# Side-chain preferences of a nanobody against Sigma-70 region 4

The target is Sigma-70, region 4, from Methanotrichaceae.

Target sequence: MLPPFIYRGDSFQGITSEPESALKDAILLRLRLISGFNAEEKFPRIDARVSIGVGEIDRLPDEGYRLGDVGEMNGEAFEYSGLQLDRIKNERRNLAVKTPWEETNQELEIHCKMIDRLIDRWTKKKCEAVMYRLEGRTLKEIGEMLNIDGSAVHYRLAQTDYEIVELIIQRYSDVIRNKAEMCGSDEDPGFR

Starting nanobody, numbered sequentially along the chain: EVQLVESGGGLVQPGGSLTLSCAASGFIFLISAMAWYRQAPGKKRELVAGISLFDRTNYMDSVKGRFTISRDNAKNSVYLQMNSLRAEDTAVYYCATTTSFSGKRDLELVDYDLWGQGTLVTVSS

All structures and effects are computed rather than measured, resting on a prediction model's assessment of the interface.

## CDR3 and the surface around target Leu29

The first step puts phenylalanine in place of the binder's Gly103, which grazes target Asp25, and threonine in place of Lys104, which has no stable contact. Predicted affinity is roughly retained, and the starting design remains the template, the best design so far. Phe103 lies against target Tyr7, Asp25 and Leu29, but the binder's Phe101 leaves Asp25, so gains and losses may cancel.

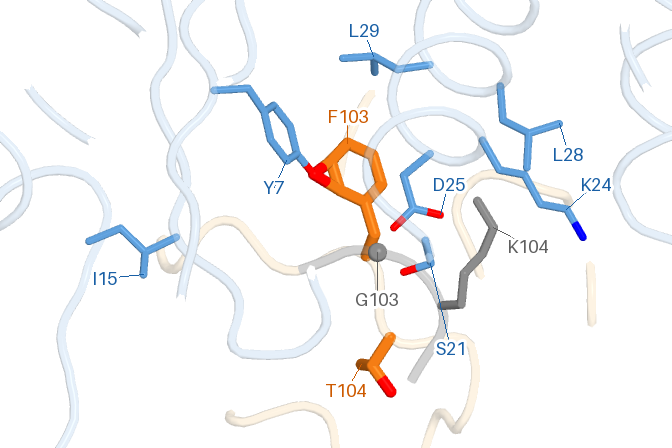
Phe103 and Thr104 are shown with target Tyr7, Asp25 and Leu29 (old side chains gray, new orange, target blue). Dashes in these pictures mark polar contacts in a single prediction; the discussion ignores those that don't recur across predictions.

The next mutation is isoleucine in place of Phe101, which rests on target Asp25 and Leu29 and shares a backbone hydrogen bond with Gln13. Introduced into the template, it impairs predicted binding and is dropped. No reliable pose emerges; the smaller side chain may leave this surface underfilled.

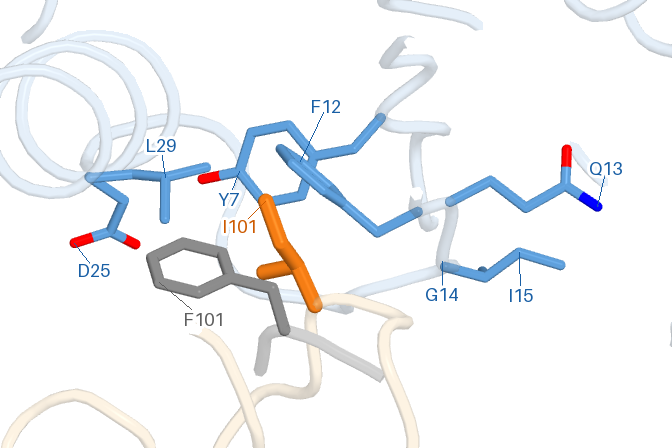
Ile101 is shown with target Gln13, Asp25 and Leu29.

Tyrosine in place of the same Phe101 is then paired with phenylalanine in place of Leu53, a CDR2 residue touching target Arg32. The variant is classed as lowering predicted affinity and is set aside. Its placement is uncertain, and either enlarged side chain could be responsible.

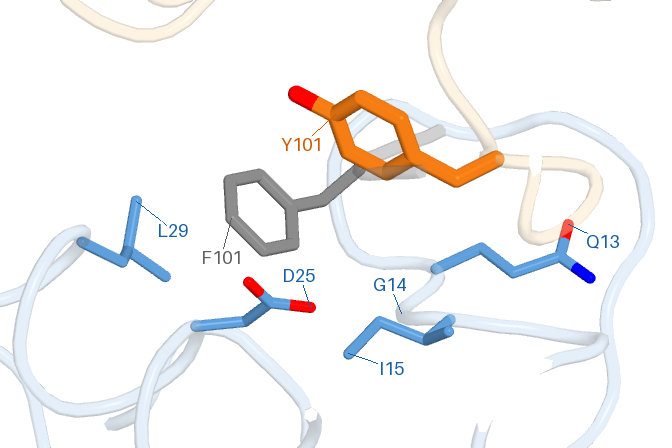
Tyr101, laid onto the template's pose, appears with target Gln13, Asp25 and Leu29.

## Hydrophobic contacts across the three loops

Methionine in place of Ile31 accompanies lysine in place of Phe54. In CDR1, Ile31 touches target Leu29 and Leu33; in CDR2, Phe54 lies against target Leu28, Met131 and Glu135, its backbone hydrogen-bonded to Arg137. Predicted affinity is greatly diminished versus the template, which stands. No dependable pose results, although a charge would plausibly be costly beside leucine and methionine.

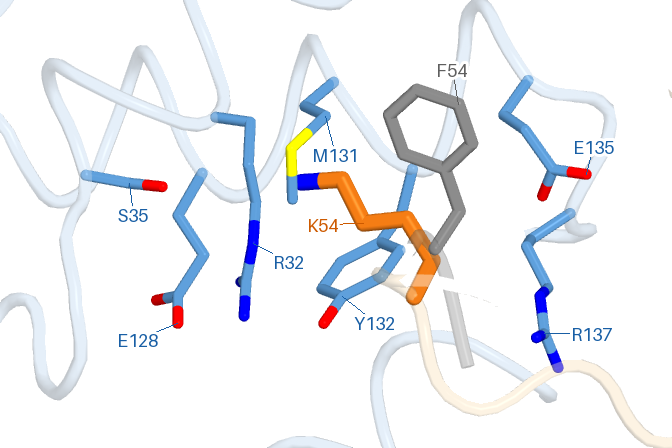
Lys54, laid onto the template's pose, appears with target Met131, Glu135 and Arg137.

Isoleucine in place of Phe54 comes next, with proline in place of Ser102, which only brushes target Ile15. Together they severely impair modelled binding and are discarded. The binder cannot be placed reliably. Isoleucine may lack the ring's reach, or proline may distort CDR3.

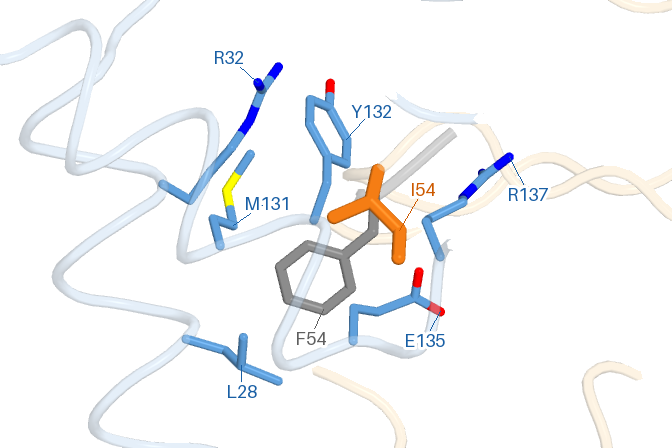
Ile54, overlaid on the template's pose, appears with target Leu28 and Met131.

Valine in place of Ile31 and isoleucine in place of Phe101 alter two residues touching target Leu29. This variant is predicted to be affinity-lowering and is not kept. Its pose is unresolved, as with Ile101 alone, so valine apparently offers no rescue.

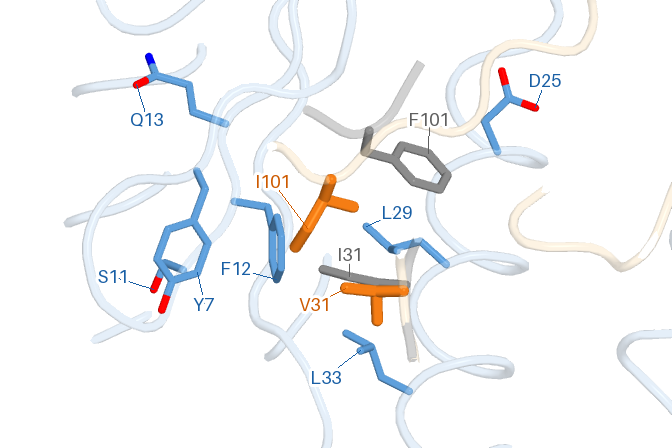
Val31 and Ile101 are shown with target Phe12, Leu29 and Leu33.

The following step combines isoleucine in place of Phe54 with glycine in place of Phe101, exchanging the rings that meet target Met131 and Leu29, respectively. Expected affinity falls far below that of the template, which is retained. There is no trustworthy pose, perhaps because two loops lose hydrophobic surface at once.

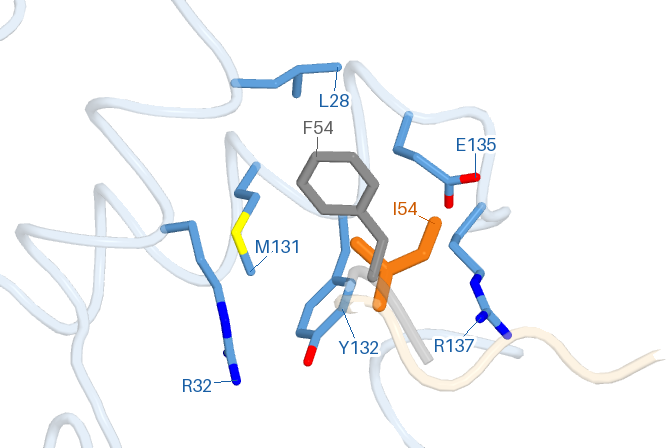
Ile54 is superimposed on the template's pose beside target Leu28, Met131 and Glu135.

Isoleucine in place of Phe101 now joins phenylalanine in place of Gly103, changing both the ring on target Leu29 and the glycine near Asp25. In this binder, the pair improves predicted binding, and the variant becomes the template. The pose shifts: Ile101 meets target Phe12 and Leu29, while Phe103 covers Asp25 and Leu29. Because Ile101 alone is unfavorable, Phe103 makes the difference in this background, probably by taking over the surface that Phe101 vacates. Overlap between the two rings' roles could also explain the neutral first step.

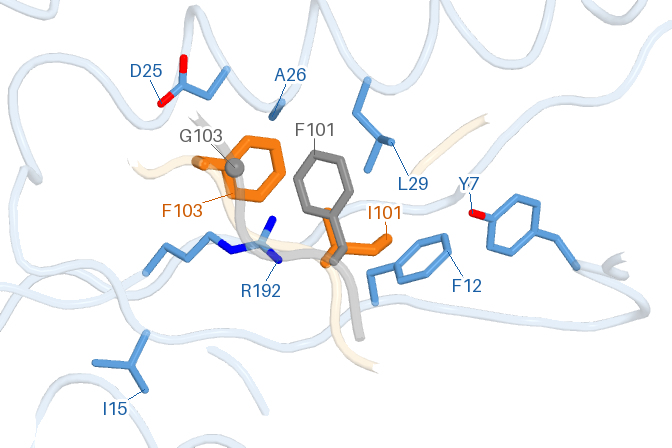
Ile101 and Phe103 are shown with target Phe12, Asp25 and Leu29.

On this template, tryptophan in place of Phe103, the ring on target Asp25 and Leu29, accompanies isoleucine in place of Thr98, which has no lasting contact. The variant is rated as strongly lowering computed affinity and is dropped. No clear pose is found; the indole may be too bulky, or Ile98 may disturb the loop's base.

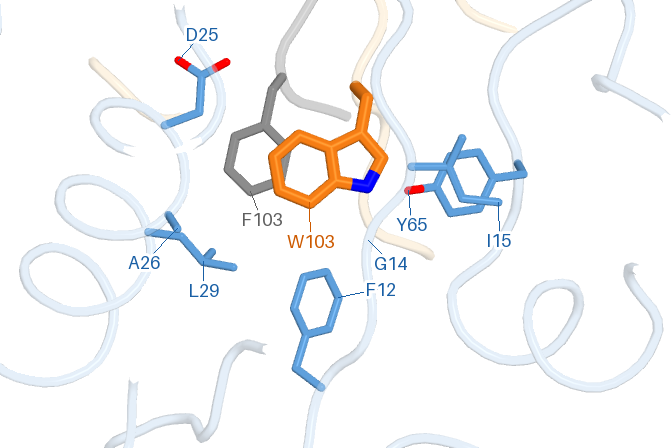
Trp103 is shown with target Asp25, Leu29 and Tyr65.

Leucine in place of Ile31 reshapes the side chain facing target Leu29 and Leu33. Predicted affinity is improved, and Leu31 joins the template. The pose shifts again, with Leu31 keeping both contacts and adding target Phe12 and Arg32. Since the two residues are isomers, the gain likely reflects shape, with branching farther from the backbone suiting this patch.

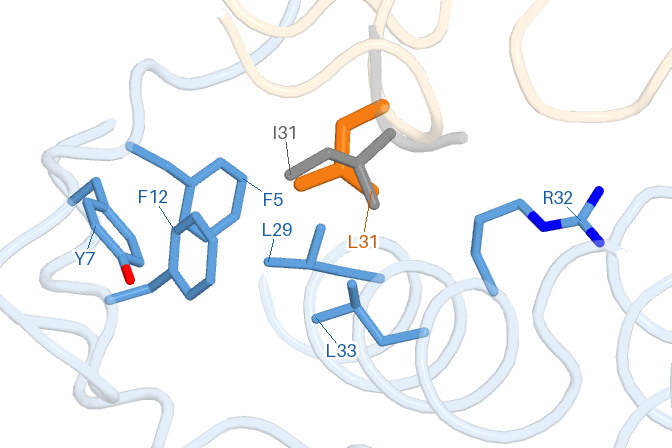
Leu31 is shown with target Phe12, Leu29, Arg32 and Leu33.

Asparagine in place of that Leu31 is then combined with isoleucine in place of Leu53, whose backbone hydrogen-bonds to target Arg32. Once introduced, they sharply impair predicted binding, and neither is kept. The pose is undetermined. An amide would plausibly suit the hydrophobic patch poorly, though Ile53 may contribute.

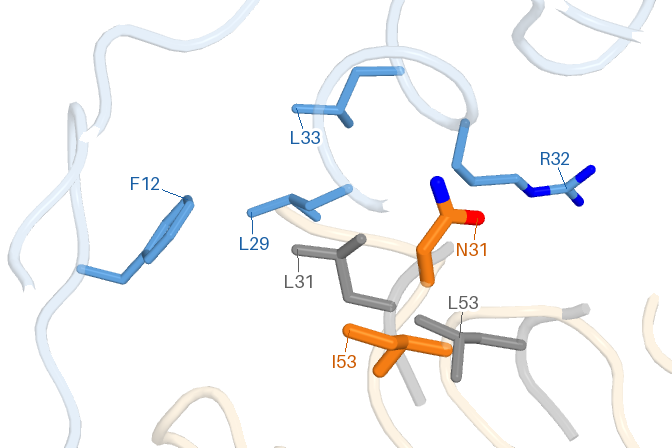
Asn31 and Ile53 are shown with target Phe12, Leu29 and Arg32.

## The surface around target Glu135

Valine in place of Phe54 comes with asparagine in place of Arg105. Phe54 now contacts target Leu28, Arg32, Met131 and Glu135, while Arg105 forms a salt bridge with Glu135 and hydrogen-bonds to its backbone. The variant is modelled as strongly affinity-lowering, leaving the template unchanged. It lacks a credible pose, and loss of either the ring or the charge pair could be the cause.

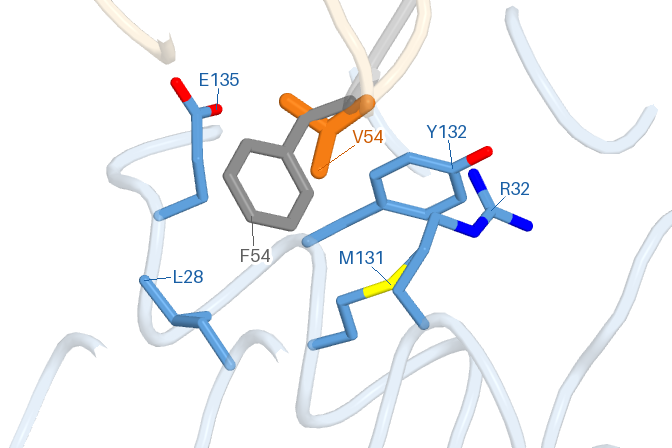
Val54, laid onto the template's pose, appears with target Leu28, Met131 and Glu135.

Serine in place of Arg56 is paired with methionine in place of Ile101. Arg56 forms a salt bridge with target Glu135 and leans on the like-charged Arg137; Ile101 touches target Phe12 and Leu29. Computed affinity is much diminished, and the template stands. Met101 keeps Phe12 and trades Leu29 for target Gly14 and Leu67, whereas Ser56 scarcely reaches Glu135 or Arg137. The binder's Asn73 also leaves target Phe37. The missing salt bridge is a likely cause, but its effect is not isolated.

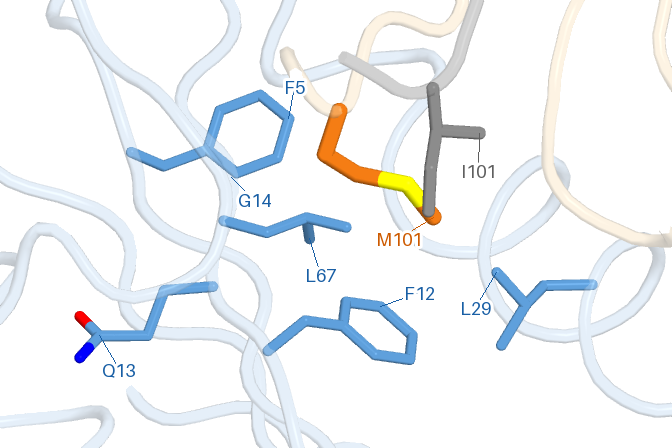
Met101 is shown with target Phe12, Gly14 and Leu67.

## Contacts around target Arg32 and Asp25

Tyrosine in place of Leu30 changes a CDR1 residue lying against target Arg32, Leu33 and Gly36. In the template, this mutation impairs expected binding and is not adopted. Tyr30 keeps Arg32 and reaches target Phe37 but gives up Leu33 and Gly36, suggesting that the ring fits less snugly.

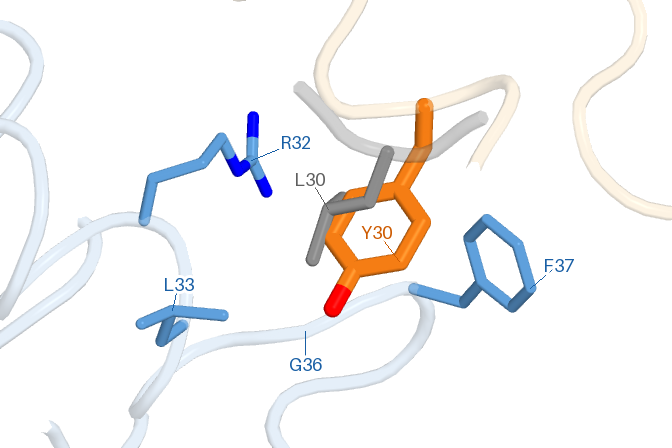
Tyr30 is shown with target Arg32, Leu33, Gly36 and Phe37.

Next come serine in place of Asp55 and tyrosine in place of Phe103. Asp55 forms a salt bridge with target Arg32 and hydrogen-bonds to Tyr132 and, through its backbone, Arg137; Phe103 rests on target Asp25. The variant is classed as greatly lowering predicted affinity and is discarded. Without a reliable pose, the lost charge and the added ring hydroxyl both remain possible causes.

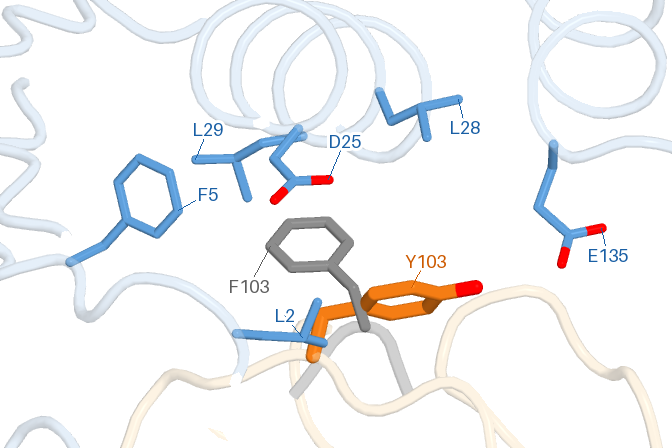
Tyr103, overlaid on the template's pose, appears with target Asp25, Leu28 and Leu29.

Glutamate in place of Phe103 and alanine in place of Arg105 alter the contacts with target Asp25 and Glu135, respectively. Predicted affinity drops steeply, so the template is kept. No pose is well supported, but adding a negative charge and removing a positive one probably suits these acidic partners poorly.

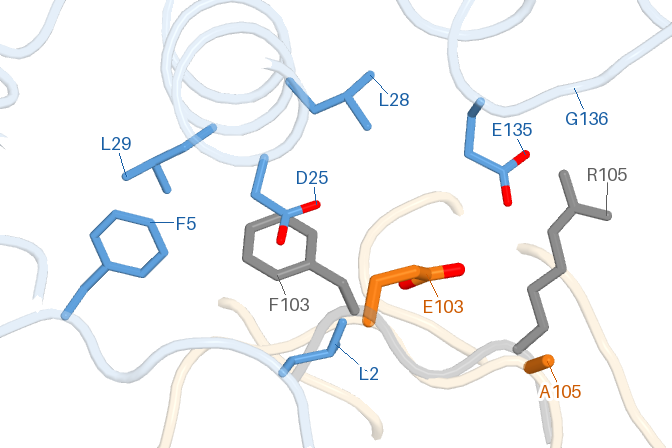
Glu103 and Ala105 are shown with target Asp25 and Glu135.

Asparagine in place of Leu30 revisits the contact with target Arg32, Leu33 and Gly36. Introduced alone, it severely impairs modelled binding and is dropped. Asn30 merely skims target Gly36 and Phe37. The binder's Leu31 also loses target Phe12, and Leu53 exchanges its backbone hydrogen bond to Arg32 for packing. Taken with the milder cost of tyrosine, this suggests that a well-fitted nonpolar side chain here steadies neighboring contacts.

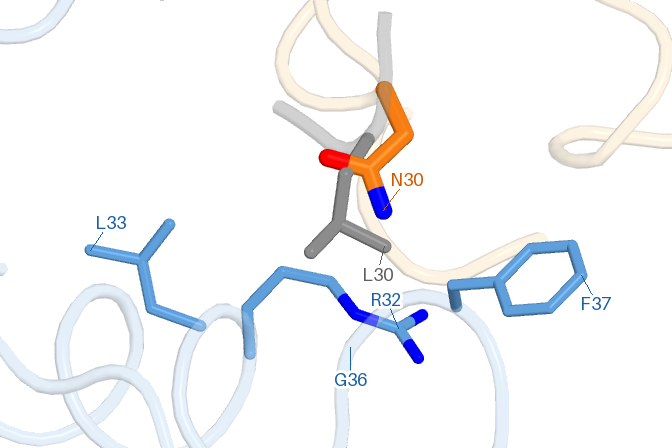
Asn30 is shown with target Arg32, Leu33, Gly36 and Phe37.

## The C-terminal side of CDR3

Alanine in place of Glu108 and phenylalanine in place of Tyr112 change two residues without persistent target contacts. The variant is predicted to be affinity-enhancing and becomes the template. Neither new residue engages the target steadily, and although Leu53 gains packing against target Arg32, the contacts do not clearly explain the result.

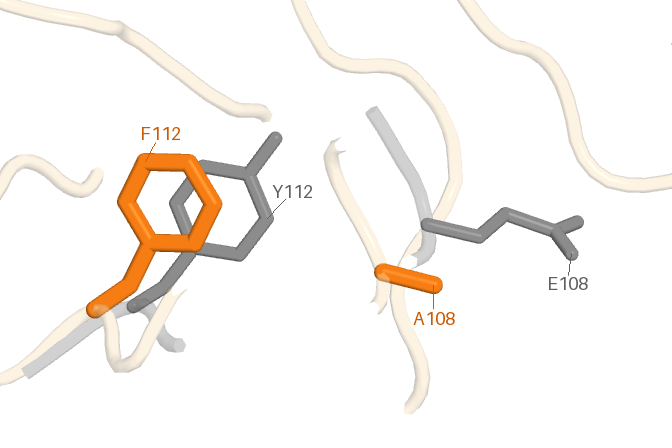
Ala108 and Phe112 are shown, with no target residue close enough to draw.

## What the target wants from a binder

The best design overall carries Leu31, Ile101, Phe103, Ala108 and Phe112. Its interface is modelled with confidence, and its predicted binding is far better than that of the start.

Final sequence: EVQLVESGGGLVQPGGSLTLSCAASGFIFLLSAMAWYRQAPGKKRELVAGISLFDRTNYMDSVKGRFTISRDNAKNSVYLQMNSLRAEDTAVYYCATTTSISFKRDLALVDFDLWGQGTLVTVSS

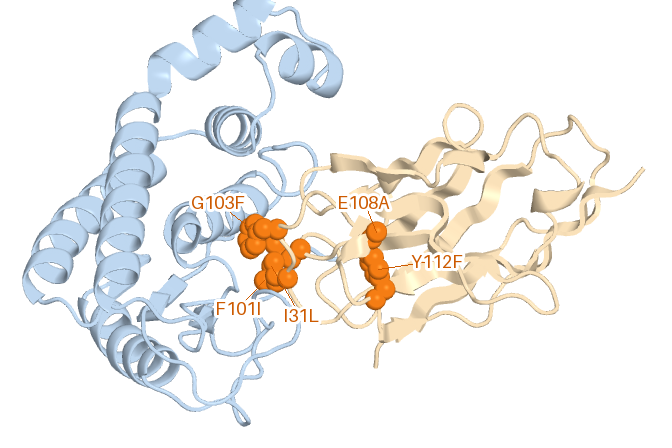
The final complex is shown with the target pale blue, the binder pale orange and side chains differing from the start as orange spheres.

The predictions favor closely fitted hydrophobic side chains around target Phe12, Leu29 and Leu33: leucines at binder positions 30 and 31, and isoleucine at 101 provided that phenylalanine occupies 103. In the final model, that CDR3 pair also reaches target Tyr65. The favored design keeps Phe54 against target Leu28 and Met131, an acidic Asp55 opposite target Arg32, and basic Arg56 and Arg105 opposite target Glu135, although these four are tested only in combination with other mutations. Ala108 and Phe112 are supported only as a pair.

The predictions disfavor a small polar residue or a bulky tyrosine at position 30. With less certainty about individual causes, they also argue against a polar residue at 31, loss of the ring at 54, a larger or acidic side chain at 103, and removal of the salt bridges.